# Mutating a minibinder against a Treponema Hpt domain-containing protein

The target is an Hpt domain-containing protein from Treponema.

Target sequence: MDFIEEMKNSGVDTDNALERFIGNTAFLEKMLKKMPASVQNLEVLKYIEENDIKTATENAHTLKGMAGNLSVTFMYEAYTKITDYLRANDIAAATQLLKQTLPAQEQFIAKINSFQTT

Starting minibinder: MSEAYRRYRRELREAKSAEELREVLRRFLREELGPYYGLTDSDIDDFVDSFRDYDVPRLRAALLDFVSFIEDLLYGQ

This is the structural model for those sequences.
């Protein structure tokens, strides 16, 4: 089972990402496989619930950038909008979209983790 | 445009050898992507080594594009 093909099936625009990383498939694979740990450290909903909107916004913006670099399109689009809502102080819209996004994000991360071997 | 990225581009334009270009790339990866993704030195070396056969003009052009793509995603809109 080819990891990059599974990422493509999961909605990663692997052609776009490979263009950015100069055709280096092995490096793209390494980057994607590091996402689970990085995403775990970038909580957004927790900080919204604690009314720490500054940290929530910073974390959402970082997740947008990480997903964008790797062409994980559904996360990039979601966190773009979430960041915009948080910057506009539309916390309800940000929270709604975030809660809609988290199940798909968790499934994506679990898919990557199923390939985690050393 | 971040001042760090202006520096990366200047160094890439001024580099006189493929070795110098690869050292700029190694530092760029360590400073700008490593913190986001937890890249190890081995990960960085593997990516840098993939360009071992590029000549200087090809490598400079590829690295300038790469740095610009990353900047746009991290610091763009």
């Amino acid at each position: 089972m080819d990891f990059i093909e599974e990422m493509k099936n999961s909605g990663v625009d692997t052609d776009n990402a490979l263009e950015r990383f100069i055709g280096n498939t092995a490096f793209l694979e390494k980057m994607l496989k590091k996402m689970p740990a990085s995403v775990q450290n970038l909580e957004v909903l927790k900080y919204i619930e604690e009314n720490d909107i500054k940290t929530a916004t910073e974390n959402a913006h970082t997740l947008k950038g990480m997903a964008g670099n790797l062409s994980v399109t559904f996360m990039y689009e979601a966190y773009t909008k979430i960041t915009d809502y948080l910057r506009a102080n539309d916390i309800a819209a940000a929270t709604q979209l975030l809660k809609q996004t988290l199940p798909a994000q968790e499934q994506f991360i679990a898919k990557i983790n199923s390939f985690q071997t050393t | 445009m971040s001042e760090a990225y202006r520096r990366y581009r200047r160094e890439l334009r001024e580099a006189k050898s493929a070795e110098e270009l690869r050292e700029v790339l190694r530092r760029f990866l360590r400073e700008e992507l490593g913190p986001y993704y937890g890249l190890t030195d081995s990960d960085i070396d593997d990516f840098v080594d993939s360009f071992r056969d590029y000549d200087v003009p090809r490598l400079r052009a590829a690295l300038l594009d790469f740095v610009s793509f990353i900047e746009d995603l991290l610091y763009g809109q």

Every structure here is a computer model, and every effect on binding is predicted from those models rather than measured.

## Aromatic residues on the binder's third helix

What does Phe51Gln do to the starting design?

Prediction: Affinity falls. The binder's Phe51 rests against the target's Ile22, a hydrophobic loop residue. With glutamine there is no reliable pose to inspect, but a polar amide is probably a poorer partner for isoleucine than an aromatic ring.

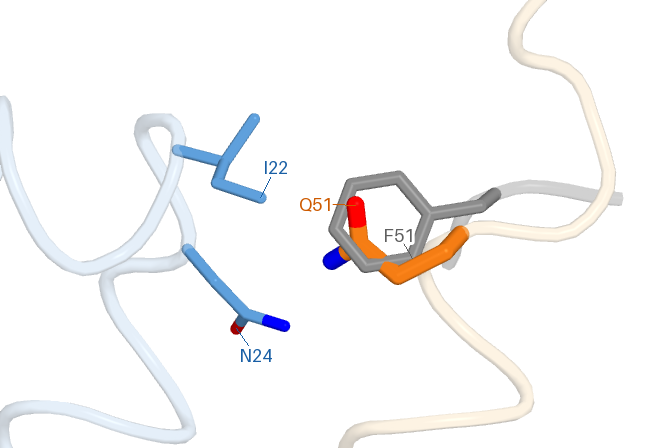
Phe51Gln beside the target's Ile22 and Asn24, with the old side chain in gray, the new one in orange and target residues in blue. Here and below, any dashes link polar atoms that lie close in one sampled model; the description keeps to bonds found in a majority of the models.

How does Phe47Arg fare on the same helix?

Prediction: This mutant has lower affinity. Phe47 lies against the target's Phe21, Asn24 and Phe27. In the mutant the binder docks differently, with arginine touching the target's Arg20 and Ile22 and hydrogen bonding to the Arg20 backbone. That bond apparently cannot replace a ring nestled against two target phenylalanines.

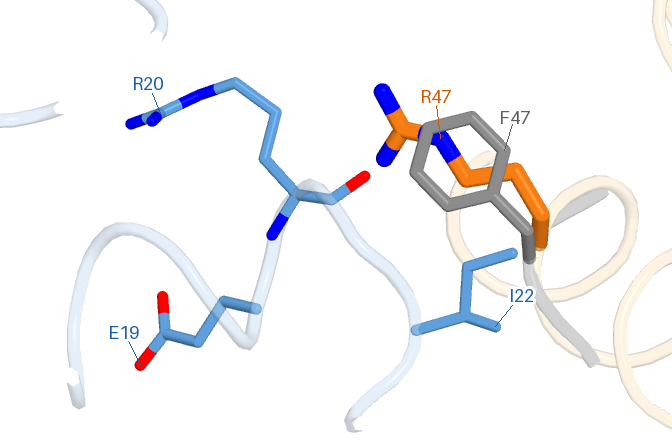
Phe47Arg with the target's Glu19, Arg20 and Ile22, the old binder laid onto the new pose.

## The binder's second helix and the loop after it

What happens with Leu39Lys?

Prediction: A large loss of affinity. From its loop, Leu39 reaches the target's Phe27, Met31 and Lys34. The mutant cannot be placed with confidence, but lysine would bring a charge to a greasy patch, close to the like charge of the target's Lys34.

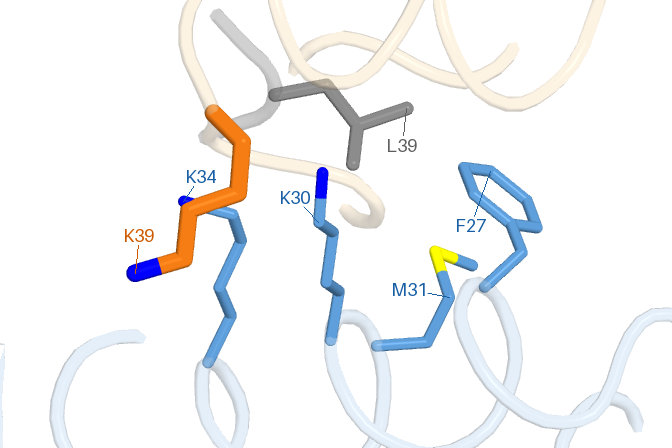
Leu39Lys near the target's Phe27, Lys30, Met31 and Lys34, the mutant laid onto the earlier design's pose.

And the uncharged alternative, Leu39Gln?

Prediction: Affinity again drops steeply, and the pose is uncertain. Glutamine is close to leucine in size and neutral, so charge repulsion cannot be the whole story at this position. The target's Phe27 and Met31 seem to need a nonpolar neighbor.

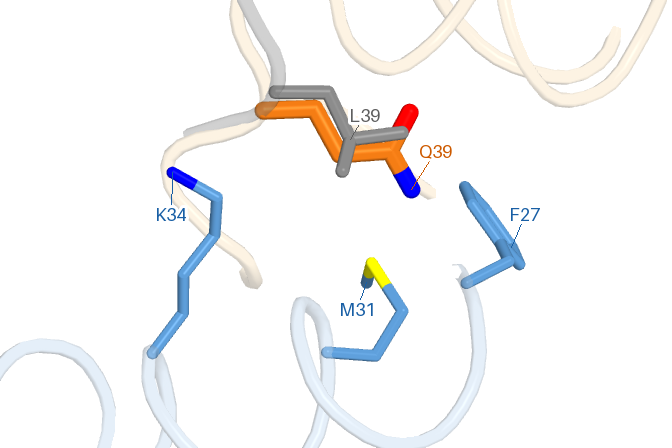
Leu39Gln with the target's Phe27, Met31 and Lys34.

What comes of swapping isomers in the second helix, with Leu33Ile?

Prediction: Affinity goes down. Leu33 only grazes the target's Phe21, Met31 and Asn69. Isoleucine keeps the last two faint contacts, while the binder's Tyr36 loses touch with the target's Met66. Leucine's particular shape may help seat this helix.

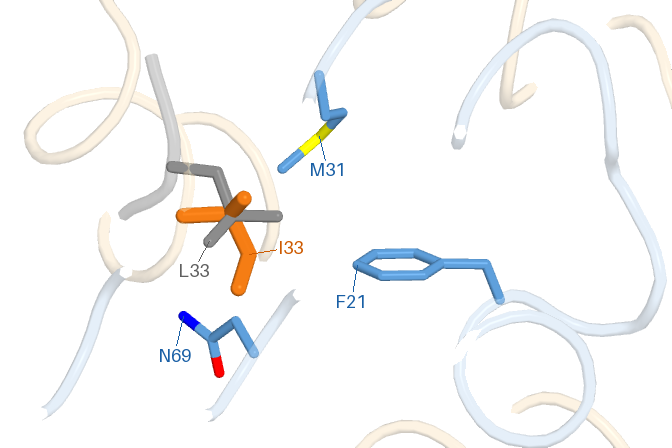
Leu33Ile with the target's Phe21, Met31 and Asn69.

What if Tyr37Gly removes a side chain altogether?

Prediction: The loss is large. Tyr37 sits among the target's Met31, Lys34, Met66 and Leu70, and hydrogen bonds to Asn69 and the Met66 backbone. Glycine offers neither ring nor hydroxyl, and it tends to destabilize helices. No dependable pose emerges.

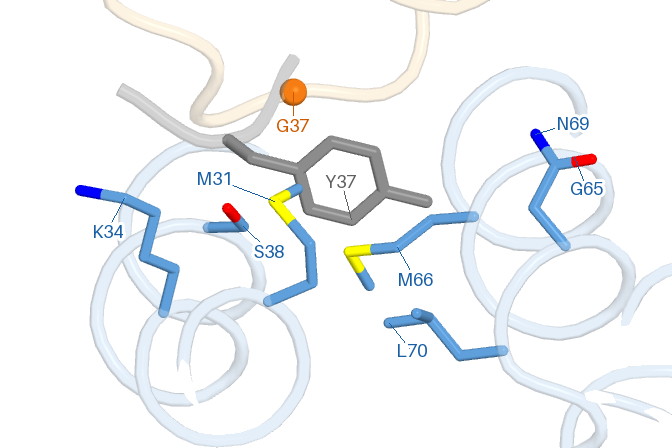
Tyr37Gly with the target's Met31, Lys34, Ser38, Gly65, Met66, Asn69 and Leu70.

How does a long, flexible side chain do there, in Tyr37Lys?

Prediction: Affinity is far lower, and the docking is again unclear. Lysine has reach and can donate hydrogen bonds, but its thin, charged side chain likely makes a poor substitute for a flat ring among the target's methionines and leucine.

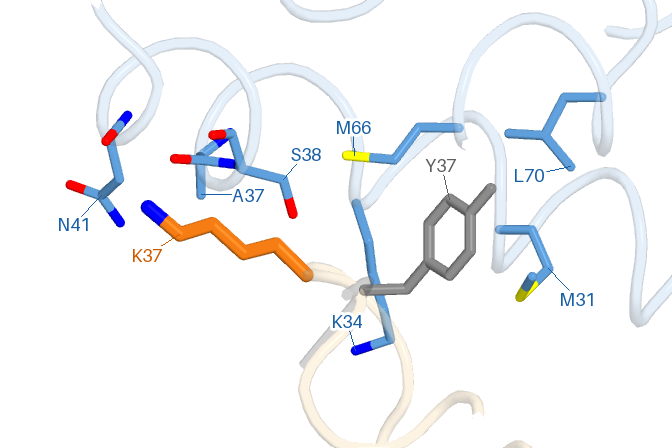
Tyr37Lys near the target's Met31, Lys34, Ala37, Ser38, Asn41, Met66 and Leu70, the mutant laid onto the earlier design's pose.

Back in the loop, what is the effect of Leu39Val?

Prediction: A loss, though milder than with lysine or glutamine. Valine still touches the target's Met31 but no longer reaches Phe27 or Lys34, and the binder's Tyr36 loses its contact with the target's Met66. Staying hydrophobic seems to limit the damage, but leucine's extra length appears to matter too.

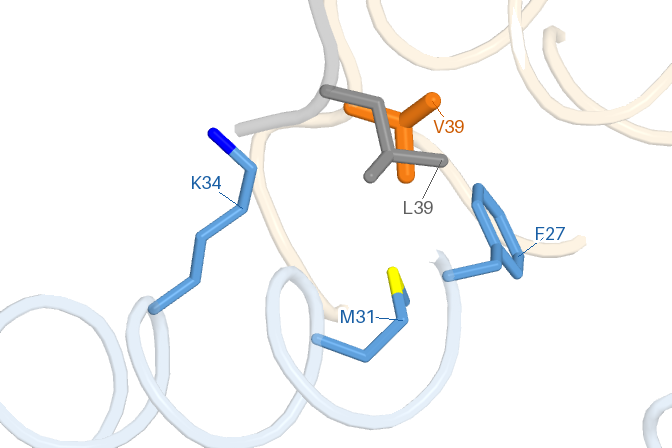
Leu39Val with the target's Phe27, Met31 and Lys34.

## The end of the binder's fourth helix

What follows when Leu73Asn puts an amide in place of leucine?

Prediction: Affinity rises sharply. Leu73 leans on the target's Arg20, Gly68 and Asn69. Asparagine instead settles against Gly65 and Gly68 and hydrogen bonds to Asn69. The binder's Ile70 also gains contact with that target asparagine, and the backbone of the binder's Gly76 hydrogen bonds to the target's His61.

Glycines leave a helix's backbone exposed, so a compact polar side chain plausibly fits this surface better and lets the binder's tail draw closer. This mutant becomes the best design so far, and Asn73 is carried forward.

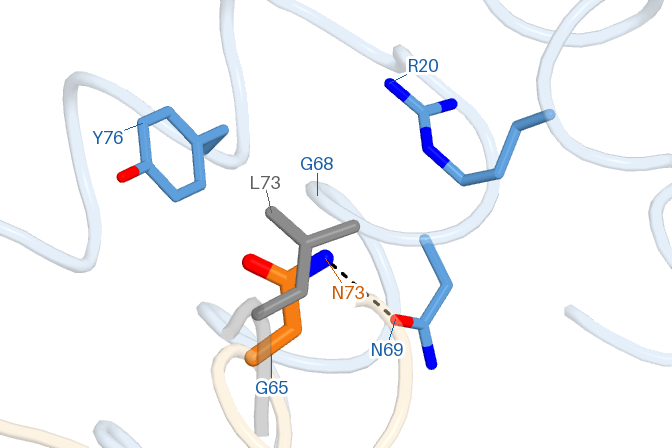
Leu73Asn with the target's Arg20, Gly65, Gly68, Asn69 and Tyr76.

## The binder's central loop and its flanking helices

With Asn73 in place, what does Gly38Ser do?

Prediction: Affinity is essentially unchanged. The backbone of the binder's Gly38 hydrogen bonds to the target's Lys34, whereas serine simply rests against that lysine. The binder's Asp43 also loses some contact with the target's Lys30. The loop seems to tolerate this adjustment, and the mutation is not kept.

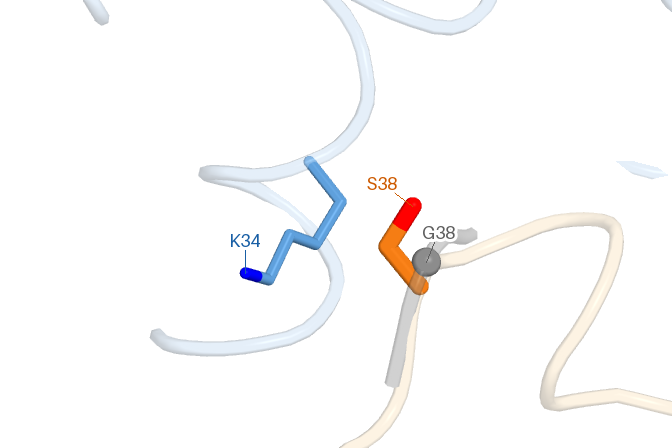
Gly38Ser beside the target's Lys34.

How does a negative charge fare next door, in Leu39Asp?

Prediction: Affinity falls a long way. Leucine's contacts with the target's Phe27 and Met31 vanish, leaving aspartate with a backbone hydrogen bond to Lys34. The binder's Leu33, Thr40 and Asp43 pick up contacts, but both Tyr37 and Asn73 lose their hydrogen bonds to the target's Asn69. As with lysine and glutamine, a polar group seems unable to cover the hydrophobic patch.

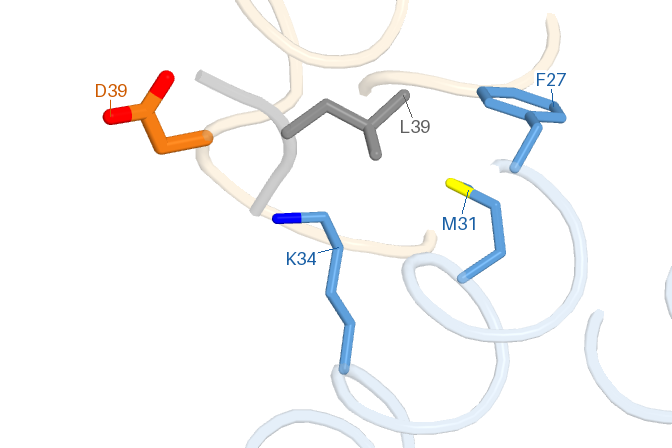
Leu39Asp with the target's Phe27, Met31 and Lys34.

What about Asp43Pro, early in the third helix?

Prediction: There is no clear change in affinity. Asp43 forms salt bridges with the target's Lys30 and Lys34. Proline gives up both, but stays against Lys30 and adds contact with Phe27. The binder's Asp46 trades its own salt bridge to Lys30 for a hydrogen bond to the target's Asn24.

Salt bridges exposed to water often contribute little, and the new contacts may offset their loss. Asp43 stays.

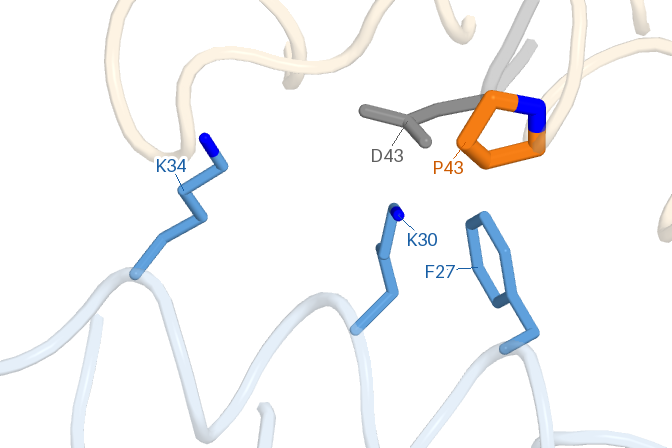
Asp43Pro with the target's Phe27, Lys30 and Lys34.

One turn along, what does the added hydroxyl of Phe47Tyr bring?

Prediction: A gain in affinity. Tyrosine keeps the ring's contacts with the target's Phe21, Asn24 and Phe27, and adds a hydrogen bond to the Phe21 backbone. Arginine also found a backbone partner, so the likely advantage here is making the bond while keeping the aromatic fit. The best design so far is now Phe47Tyr/Leu73Asn.

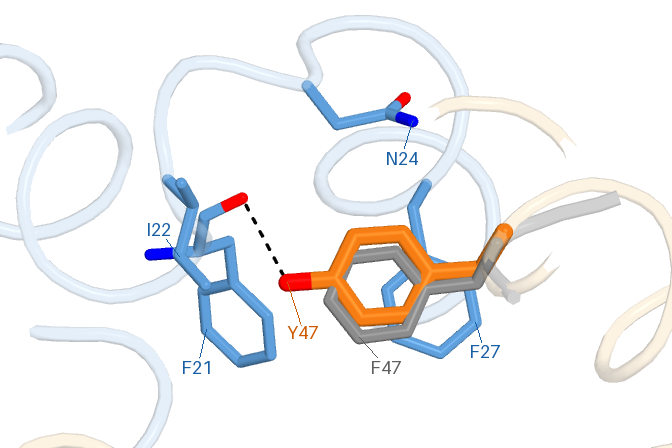
Phe47Tyr with the target's Phe21, Ile22, Asn24 and Phe27.

On that background, what is the result of Tyr37Leu?

Prediction: Affinity is much lower. Leucine still touches the target's Met31 and Met66, but misses Lys34 and Leu70 and makes neither of tyrosine's hydrogen bonds. The binder's far end loosens too, with Leu74 leaving the target's Gly65 and Gly76 losing its bond to the target's His61. Together with the glycine and lysine mutants, this suggests that the site needs both a ring's bulk and a polar tip.

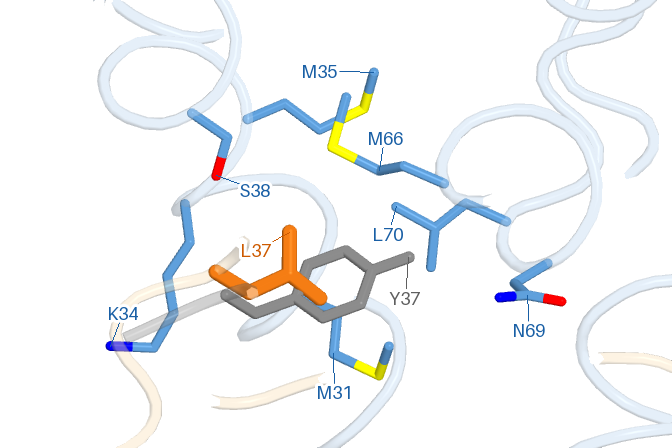
Tyr37Leu with the target's Met31, Lys34, Met35, Ser38, Met66, Asn69 and Leu70.

Where does Leu33Met leave the design?

Prediction: Affinity declines. Leucine now just brushes the target's Met31 and Asn69, while methionine makes firm contact with Phe21. However, the binder's Tyr37 loses contact with the target's Lys34, and the binder's Phe69 with the target's Asn69. Both replacements for Leu33 disturb contacts made by other residues, which hints at a supporting role for leucine.

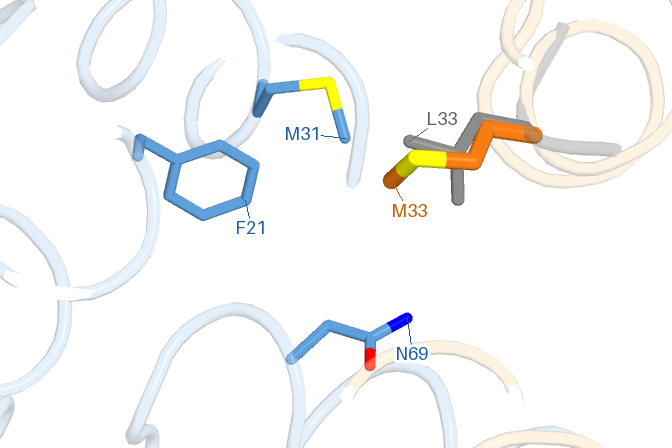
Leu33Met with the target's Phe21, Met31 and Asn69.

## The middle of the binder's fourth helix

What happens when Ile70Thr brings in a smaller, polar side chain?

Prediction: Affinity holds about level. The binder's Ile70 lies against the target's Asn69, which threonine only skims. The binder's Phe66 gains contact with the target's Arg20, while Tyr37 loses its hydrogen bond to Asn69 and its contact with Lys34. These shifts do not readily explain the even result. Isoleucine is retained.

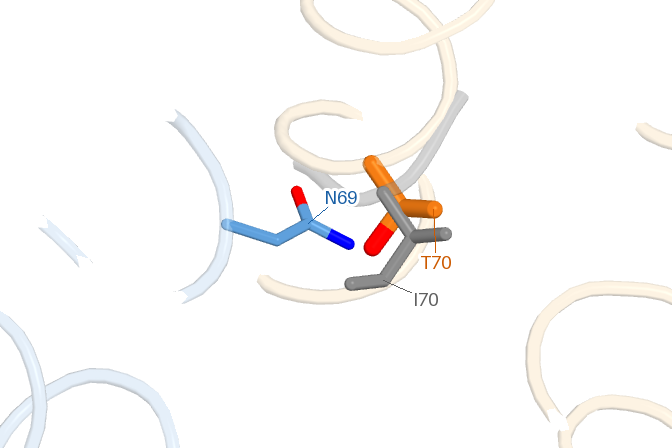
Ile70Thr beside the target's Asn69.

And a larger side chain, with Ile70Tyr?

Prediction: A large loss. Tyrosine still touches the target's Asn69, and the binder's Phe66 again reaches the target's Arg20. But the binder's Tyr36, Tyr37 and Asn73 lose close contact with the target's Met66, Lys34 and Asn69, respectively. Since threonine is tolerated, bulk is the likely problem, with the ring perhaps wedging the surfaces apart.

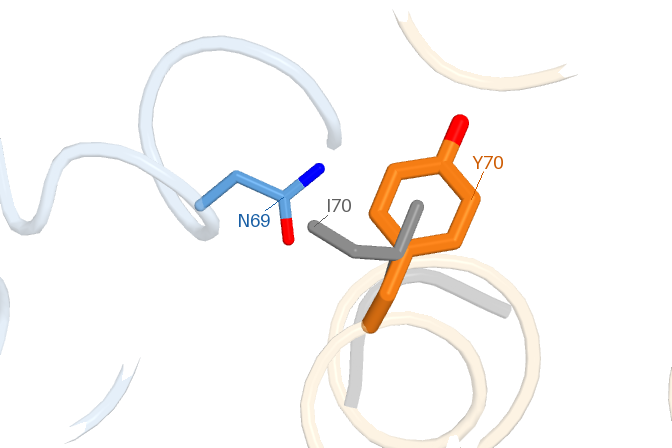
Ile70Tyr beside the target's Asn69.

What does Ala62Lys do, earlier in this helix?

Prediction: Affinity is higher. The binder's Ala62 touches the target's Ile22, and so does lysine. The binder's Phe66 gains contact with the target's Arg20, while the binder's Phe69 and Asn73 ease away from the target's Asn69, though Asn73 keeps its hydrogen bond.

Lysine's carbon chain may cover Ile22 more fully while leaving its charge in water, but the contacts alone do not explain the gain. The mutation is kept.

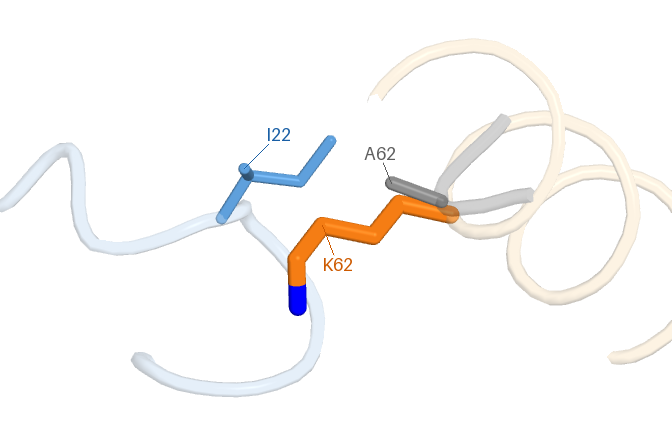
Ala62Lys beside the target's Ile22.

## What this target wants from a binder

The best design overall is Phe47Tyr/Ala62Lys/Leu73Asn, with a confidently modeled interface and far higher predicted affinity than the starting design.

Final sequence: MSEAYRRYRRELREAKSAEELREVLRRFLREELGPYYGLTDSDIDDYVDSFRDYDVPRLRAKLLDFVSFIEDNLYGQ

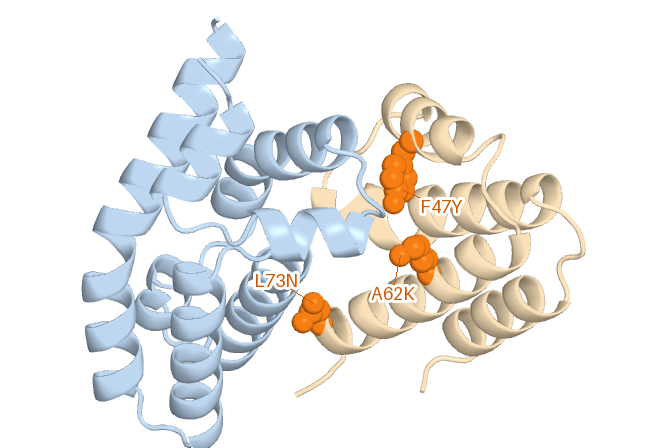
The whole final complex, with the target in pale blue, the binder in pale orange and the side chains that differ from the start as orange spheres.

The predictions favor a hydrophobic center anchored by two binder residues. Tyr37 fills the site around the target's Met31, Met66 and Leu70 while making hydrogen bonds, and Leu39 covers the target's Phe27 and Met31. Around the target's Phe21 and Ile22, they favor rings at binder positions 47 and 51, with tyrosine at 47 to reach the target's backbone, and lysine over alanine at 62. Facing the target's Gly65, Gly68 and Asn69, a compact hydrogen-bonding asparagine at binder position 73 gives the largest predicted gain.

Binder positions 38 and 43 each tolerate the one substitution tried, and position 70 accepts threonine. The predictions argue against replacing Tyr37 or Leu33, shortening Leu39 or making it polar, trading the rings at 47 and 51 for flexible polar chains, and putting a bulky ring at 70.